User: The target is an HTH iclR-type domain-containing protein from unclassified Acidobacteriota: MARVPHYKTNVSPYRVQVLDRALAALAILANNSSDCRLAELCPALKLHKSTVHRLMMVLEQHRLVVKNPETGRYRLG

The starting binder is an antibody Fv: VH: EVQLQQSGPELEKPGASVKISCMASGYTFTDSVMNWVKQSNGKSLEWIGNIYPKTGRARYNQKFKDKATLTVDKSSSTAYMQLKSLTSEDSAVYYCARRDARDEDSEGFDYWGQGTSVTVSS VL: DIVMTQSPATLSVTPGDRVSLSCRASQSIIDNVHWYQQKSHESPRLLIKYASESVIPSRFSGSGSGSDFTLSINSVEPEDVGVYYCQNTRELPYTFGSGTKLEIK

Predicted complex (target, then binder):
């Protein structure tokens, strides 16, 4: 049986911060009934605008989010 | 200098149609979204809808979807709003108002036309 | 539709006063509120976007978030007479408040 040992109580050795941030962004968009501005995502994620912008660009490239060209707001793809 | 020049006042009979123009200058017409606003009794403001000249896509306030039709002519940098089946309830001042589409934080209407008065006689 | 409720309907002030105009949304709009000034016989003019971002450096400032918003005028001047509107852009349809008329005593 190839089970992974018990993790430390404070920090998981399998945490990938950029993935956690991207998933948190998707969760925020899923929890809102309306499109969100980049400036709305920044405080919710507690991240700088440049970091959130890069996350949204990658997520859009993979079609997980869509940017409205008329408003610049993001929604789930 | 950005300017939105609207067509002149209209006096119409009930049941008629009117087409208001809004000629844009001083910016690239396809870089902004054109909004239309009704002002009733000199105070009440209502959003009618908007149109994105780049795509021709219009969006309407449900209240006005059977009243107003929004179009653009990119070659003349002009937006149009047609109001049909006019009644006295349509007597108002109508504005075109621009929203810059290039900036992500630009949903305020930064430039407005001078307004077009429409009067529908009884 | 999101209802924008402005108070007071009319505000009579003396030049030099500091004043505050209230705008309340029927649900949270985060910071998606913009403020306009309309002087007599003129088109509306954008003063503040996104609750607190001044469009032009001026005596006007905006504050608030969620559903309660304020437009403040540091020191009222006679040329500030007019009607002030708040506007929701959180979702369609965009909606305006009924306006606050600012008058000089």
């Amino acid at each position: 049986m190839a089970r992974v040992p018990h993790y430390k109580t404070n920090v998981s050795p399998y945490r990938v911060q950029v993935l956690d941030r991207a998933l948190a962004a998707l969760a925020i968009l899923a929890n809102n009934s309306s499109d969100c501005r980049l400036a709305e995502l920044c405080p919710a994620l507690k991240l700088h605008k440049s970091t959130v912008h890069r996350l949204m660009m990658v997520l859009e490239q993979h079609r997980l989010v869509v940017k409205n060209p008329e408003t610049g707001r993001y929604r789930l793809g | 200098e950005v300017q939105l020049q609207q067509s002149g006042p209209e006096l119409e009979k009930p049941g008629a149609s009117v087409k208001i123009s809004c000629m844009a200058s001083g910016y690239t017409f396809t870089d902004s979204v054109m909004n239309w606003v009704k002002q009733s009794n000199g105070k009440s403001l209502e959003w009618i809808g908007n149109i994105y000249p780049k795509t021709g896509r219009a969006r309407y306030n449900q209240k006005f979807k059977d009243k107003a039709t929004l179009t653009v002519d990119k070659s003349s940098s002009t937006a149009y709003m047609q109001l049909k089946s006019l009644t006295s309830e349509d007597s108002a001042v109508y504005y075109c108002a621009r929203r810059d589409a290039r900036d992500e934080d630009s949903e305020g209407f930064d430039y407005w036309g001078q307004g077009t008065s429409v009067t529908v006689s009884s | 539709d999101i209802v924008m409720t402005q108070s007071p309907a009319t505000l009579s002030v003396t030049p030099g006063d500091r004043v505050s105009l209230s705008c309340r949304a029927s649900q949270s709009i985060i910071d998606n509120v913009h403020w306009y000034q309309q002087k007599s016989h003129e088109s509306p003019r954008l003063l503040i976007k996104y609750a607190s971002e001044s469009v032009i450096p001026s005596r006007f400032s905006g504050s608030g978030s969620g559903s309660d918003f304020t437009l403040s005028i540091n020191s009222v001047e006679p040329e500030d007479v007019g009607v002030y509107y708040c506007q929701n852009t959180r979702e369609l349809p965009y909606t305006f408040g009924s306006g606050t008329k600012l008058e000089i005593k």

Where do they meet?

Model: The light chain sits against target Arg37, Glu40 and Arg73, a patch of mixed charge spanning a loop, a helix and a strand. The heavy chain surrounds target Glu70 on another loop and reaches both arginines with acidic CDR-H3 residues. Numbering is sequential along each chain. All structures and binding effects here are computed, and none of these binders has been made or assayed.

User: What does light Y50R do?

Model: This mutant is predicted to bind far worse than the start. Light Tyr50, in CDR-L2, lies against target Arg37. An arginine there would plausibly repel that neighbour, though the mutant has no reliable modelled position to confirm it.

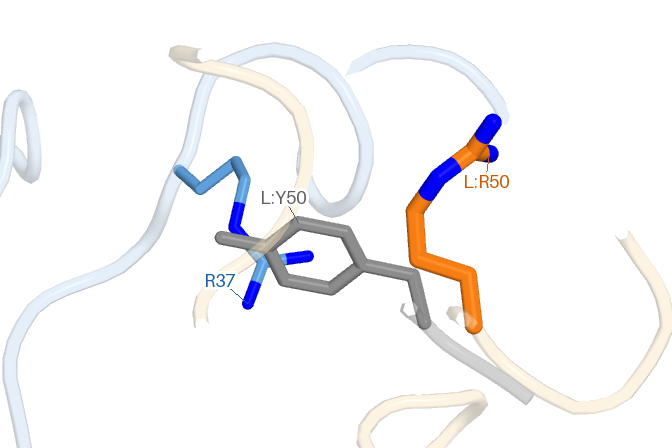
Light Y50R beside target Arg37, with the old side chain gray, the new one orange and the target blue. Dashes in these pictures mark polar contacts in a single prediction; the discussion ignores those that don't recur across predictions.

User: And heavy E104P?

Model: It is also predicted to bind far worse. Heavy Glu104, in CDR-H3, rests on target Leu38, and with proline the complex becomes uncertain. Proline restricts the backbone and may distort the loop.

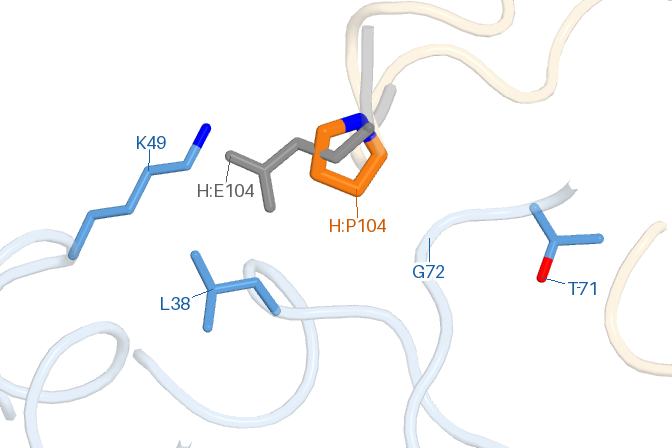
Heavy E104P near target Leu38, Lys49, Thr71 and Gly72.

User: What about heavy E104Q with light N32E?

Model: Predicted binding is far worse, with no dependable placement on the target. Light Asn32, in CDR-L1, hydrogen-bonds to target Arg37, Glu40 and Arg73, where a longer, negative side chain could repel Glu40. Heavy Glu104 loses its charge too, so either substitution could be responsible.

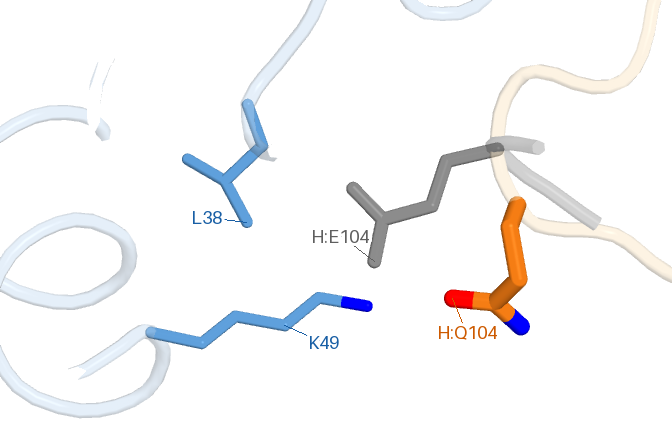
Heavy E104Q overlaid on the earlier pose, near target Leu38 and Lys49.

User: How does light I30F fare?

Model: It is predicted to bind better and becomes the best design so far. Like isoleucine, this CDR-L1 phenylalanine lies against target Glu40, perhaps covering it more fully. Light Asp31 is also no longer close to Glu40, which may ease repulsion.

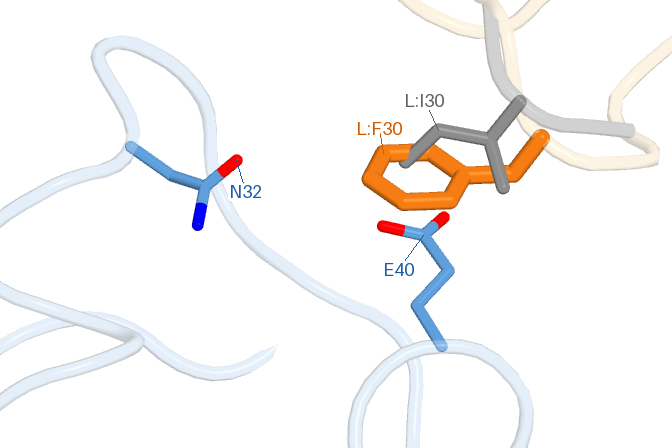
Light I30F beside target Asn32 and Glu40.

User: With light Phe30 in place, what does heavy R59Y do?

Model: Predicted binding is about the same, so heavy Arg59 stays. Its salt bridge from CDR-H2 to target Glu70 gives way to a hydrogen bond and packing from tyrosine, apparently an even trade.

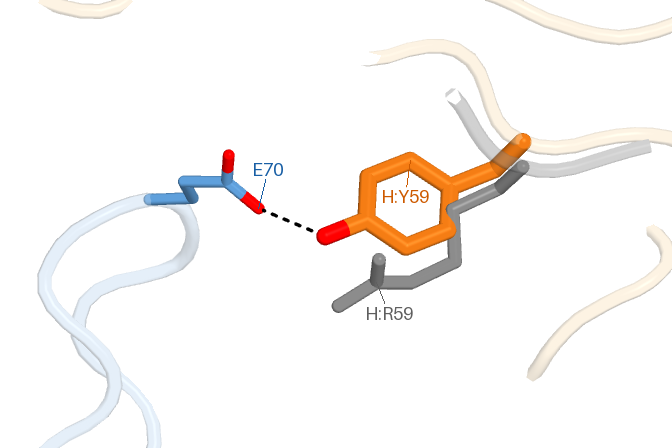
Heavy R59Y beside target Glu70.

User: And light N32D?

Model: The mutant is predicted to bind worse. Aspartate turns the hydrogen bonds with target Arg37 and Arg73 into salt bridges, but puts a negative charge beside target Glu40. Light Arg90 also loses its hydrogen bond to the backbone of target Asp35. These costs seem to outweigh the new attraction.

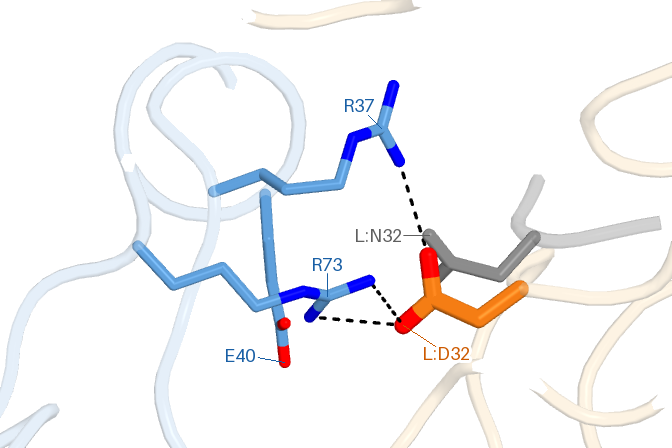
Light N32D among target Arg37, Glu40 and Arg73.

User: What happens with heavy E104Y plus light T89I?

Model: Together they are predicted to bind far worse. In the best design so far, heavy Glu104 touches target Leu38 and Gly72, hydrogen-bonds to the Leu38 backbone and pairs with target Lys49. Light Thr89, in CDR-L3, only grazes target Arg73. Added bulk or lost charge could matter, but the mutant's structure is too uncertain to tell.

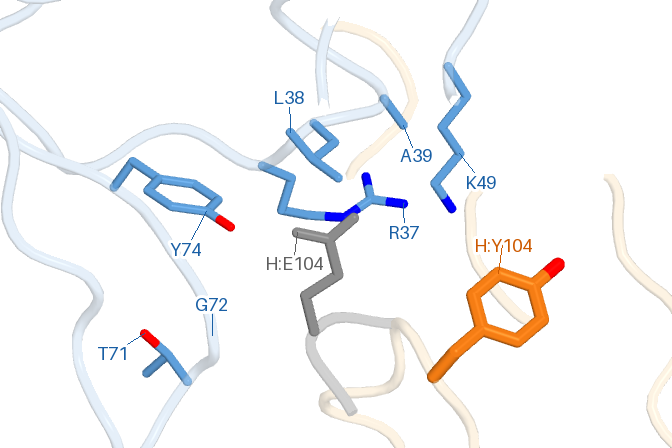
Heavy E104Y overlaid on the earlier pose, with target residues including Leu38, Lys49 and Gly72.

User: And heavy A58T with heavy G108F?

Model: This mutant is predicted to bind better, and both substitutions carry forward. Neither position, in CDR-H2 and CDR-H3 respectively, consistently touches the target before or after. Elsewhere, heavy Arg57 gains a salt bridge to target Glu70 and heavy Glu107 settles against target Thr71 and Arg73, while heavy Asp105 loses its bridge to target Lys49. The effect may come through loop shape, and neither substitution can be credited alone.

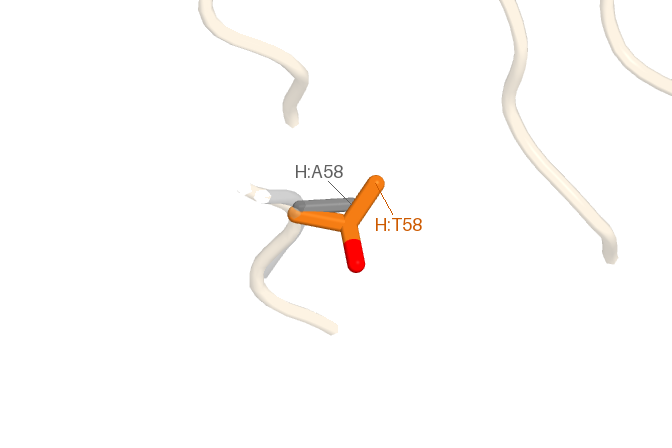
Heavy A58T, with no target residue near enough to draw.

User: What does light N32S do on that design?

Model: It is predicted to bind far worse. Serine keeps the hydrogen bonds to target Glu40 and Arg73 but loses Arg37. Light Asp31 again lies near target Glu40, and hydrogen bonds disappear between light Thr89 and target Arg73, and between light Arg90 and target Asn32. In this background, the shorter side chain seems to unsettle its neighbours.

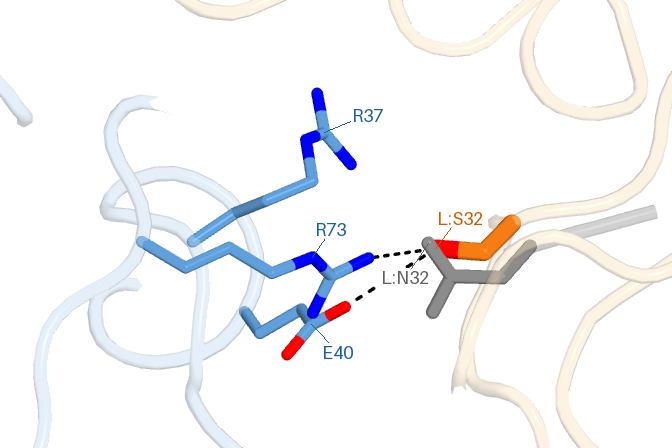
Light N32S among target Arg37, Glu40 and Arg73.

User: How about heavy R57Y with heavy R99K?

Model: Binding is predicted to be far worse, and no trustworthy complex emerges. Both arginines hold target Glu70: Arg57 by a salt bridge, and Arg99, in CDR-H3, by a hydrogen bond to its backbone. Changing both may loosen that hold, though their separate effects are unknown.

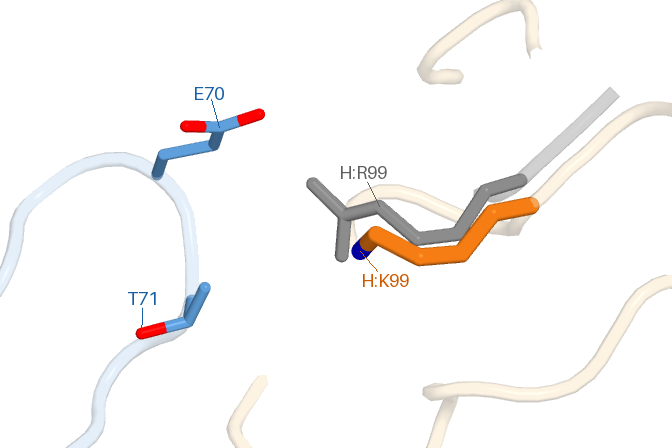
Heavy R99K near target Glu70 and Thr71.

User: And light F30D?

Model: That mutant is predicted to bind far worse. Its placement is unclear, but replacing the ring against target Glu40 with a small acid probably sacrifices packing and adds repulsion.

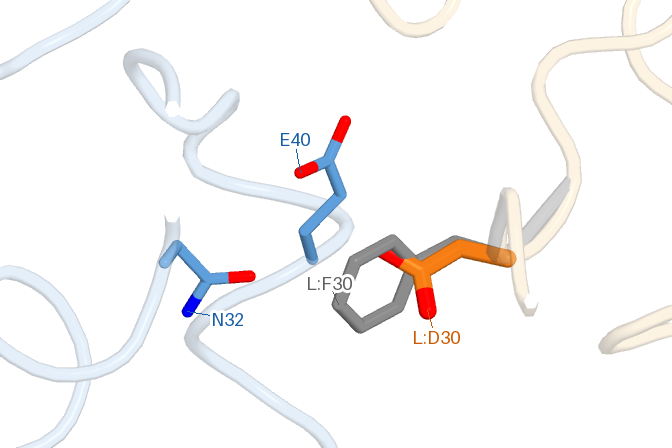
Light F30D overlaid on the earlier pose, near target Asn32 and Glu40.

User: What about light Y50E?

Model: Predicted binding is far worse, with no settled arrangement on the target. Glutamate could in principle pair with target Arg37, yet both charges fare poorly here. That suggests the tyrosine's value lies in its flat ring against the arginine.

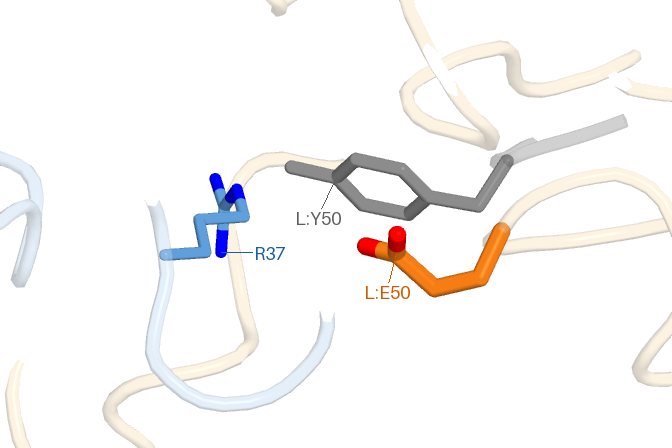
Light Y50E beside target Arg37.

User: What does heavy R99W do?

Model: It is predicted to bind better, making it the best design so far. Tryptophan keeps the hydrogen bond to the backbone of target Glu70. Heavy Val33 and Ala101 gain contact with Glu70, and light Phe30 with target Ala39, although light Glu91 loses a hydrogen bond to target Ser33. The backbone bond evidently needs no positive charge, and the rigid ring may help seat its neighbours.

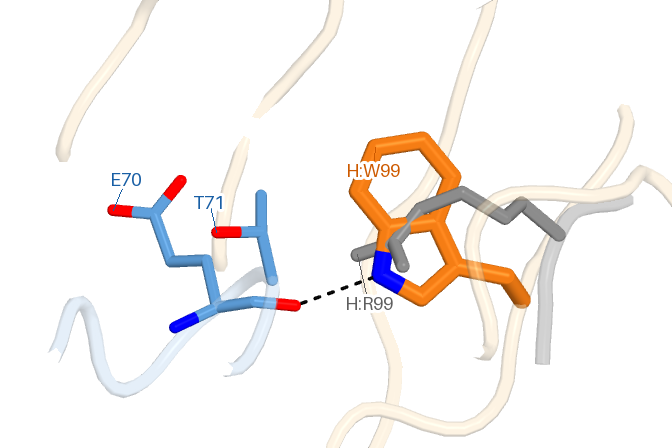
Heavy R99W near target Glu70 and Thr71.

User: With heavy Trp99 in place, how does heavy R57P fare?

Model: This one is predicted to bind worse. Arginine forms a salt bridge with target Glu70, whereas proline scarcely reaches it, and that loss is the likely cause.

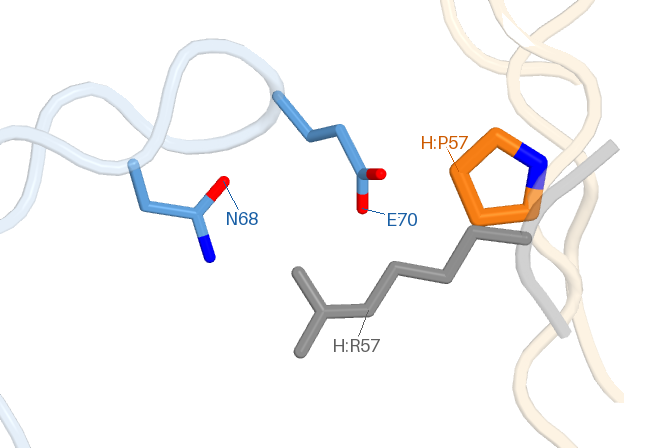
Heavy R57P near target Asn68 and Glu70.

User: And heavy A101T with light N32S?

Model: Predicted binding is essentially unchanged, and neither is kept. Heavy Thr101 touches target Glu70 as alanine does. Light Ser32 now retains only the hydrogen bond to target Arg37, while the backbone of light Arg90 gains one to target Arg73. That may compensate, so serine's cost seems to depend on its surroundings, which now include heavy Trp99 and Thr101.

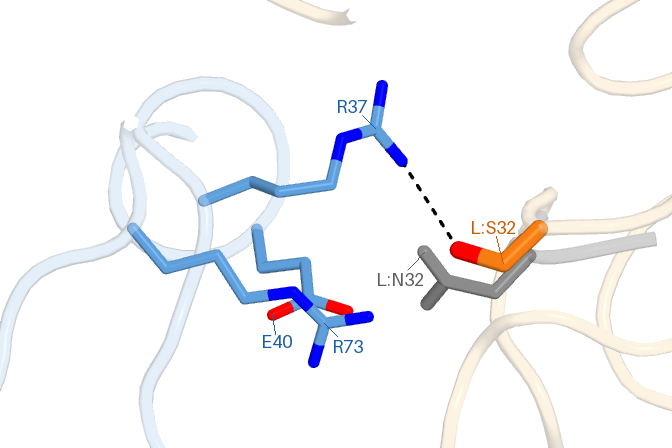
Light N32S with target Arg37, Glu40 and Arg73.

User: What about heavy A101T alone?

Model: It is predicted to bind about equally well, so alanine stays. Either small CDR-H3 side chain rests against target Glu70, and threonine adds no new contact.

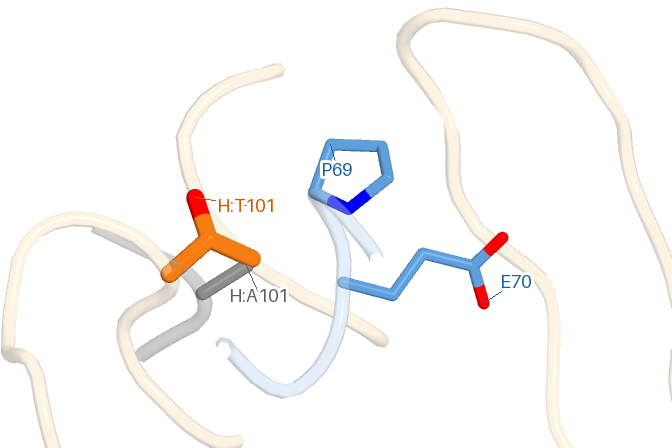
Heavy A101T near target Pro69 and Glu70.

User: What happens with light D31E and light T89S?

Model: The pair is predicted to bind far worse. Light Ser89 preserves the backbone hydrogen bond to target Arg73, but light Glu31 loses aspartate's salt bridge to target Arg37. Light Phe30 also comes away from target Ala39, Glu40 and Pro43, while heavy Ser106 gains contact with target Thr71. The longer acid may displace CDR-L1, though no mutant isolates it.

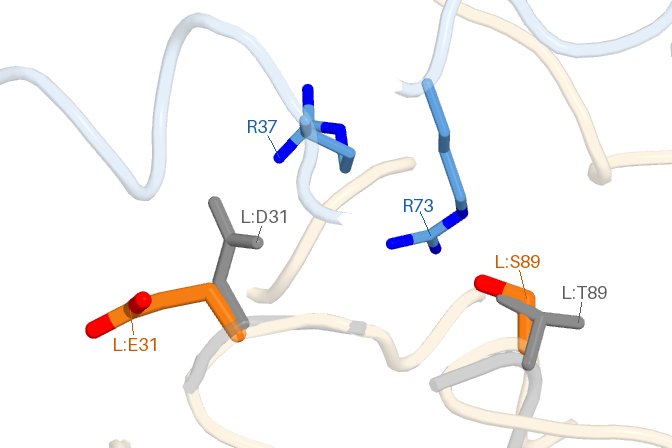
Light T89S and D31E near target Arg37 and Arg73.

User: And light E91N?

Model: Predicted binding stays about level, and light Glu91 remains. Both side chains hydrogen-bond from CDR-L3 to target Ser34, so the charge appears dispensable.

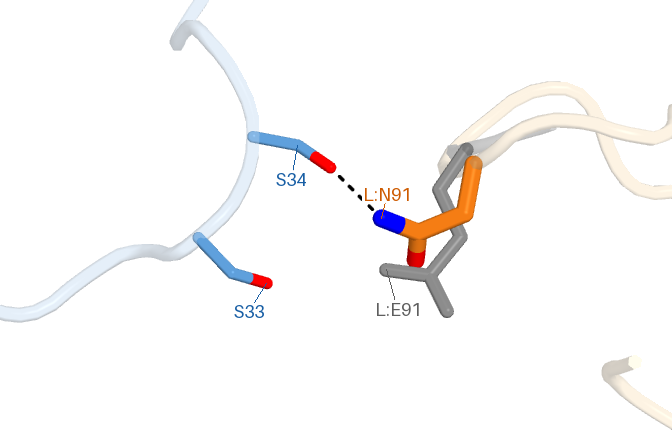
Light E91N near target Ser33 and Ser34.

User: Which design is best overall?

Model: The one carrying light I30F with heavy A58T, R99W and G108F: VH: EVQLQQSGPELEKPGASVKISCMASGYTFTDSVMNWVKQSNGKSLEWIGNIYPKTGRTRYNQKFKDKATLTVDKSSSTAYMQLKSLTSEDSAVYYCARWDARDEDSEFFDYWGQGTSVTVSS VL: DIVMTQSPATLSVTPGDRVSLSCRASQSIFDNVHWYQQKSHESPRLLIKYASESVIPSRFSGSGSGSDFTLSINSVEPEDVGVYYCQNTRELPYTFGSGTKLEIK

It is predicted to bind far better than the start, with moderate confidence in the modelled interface.

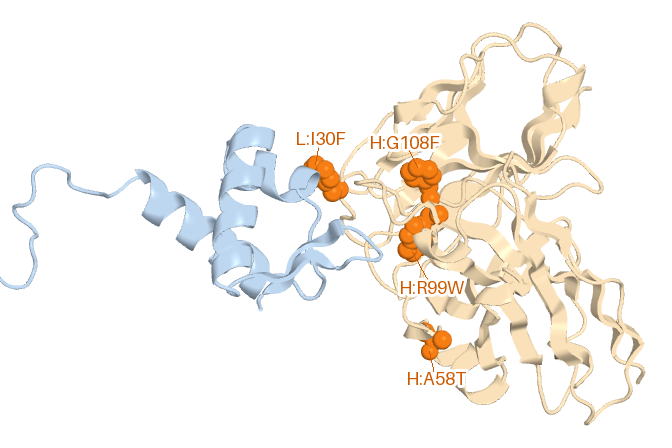
The final complex, with the target pale blue, the binder pale orange and side chains that differ from the start as orange spheres.

User: What does this target want from a binder?

Model: Around target Arg37, Glu40 and Arg73, the predictions favor aromatic packing and closely fitted polar groups. Light Phe30 covers the helix at Glu40, light Tyr50 lies against Arg37, and neutral light Asn32 bonds to both kinds of charge. Light Asp31 and heavy Asp105 pair with Arg37, heavy Glu107 with Arg73, and light Arg90 with Glu40.

At target Glu70, they favor a positive partner in heavy Arg57, an aromatic hydrogen-bond donor in heavy Trp99, and packing from heavy Val33, Tyr52 and Ala101. Heavy Thr58 and Phe108 are favored as a pair, without steady target contact.

They argue against a charge at light position 50, acids at light positions 30 and 32, and proline at heavy position 57. Serine at light position 32 is risky. Every mutant that replaces heavy Glu104 or lengthens light Asp31 is predicted to bind far worse, though most carry a second substitution, so both residues are safest left in place.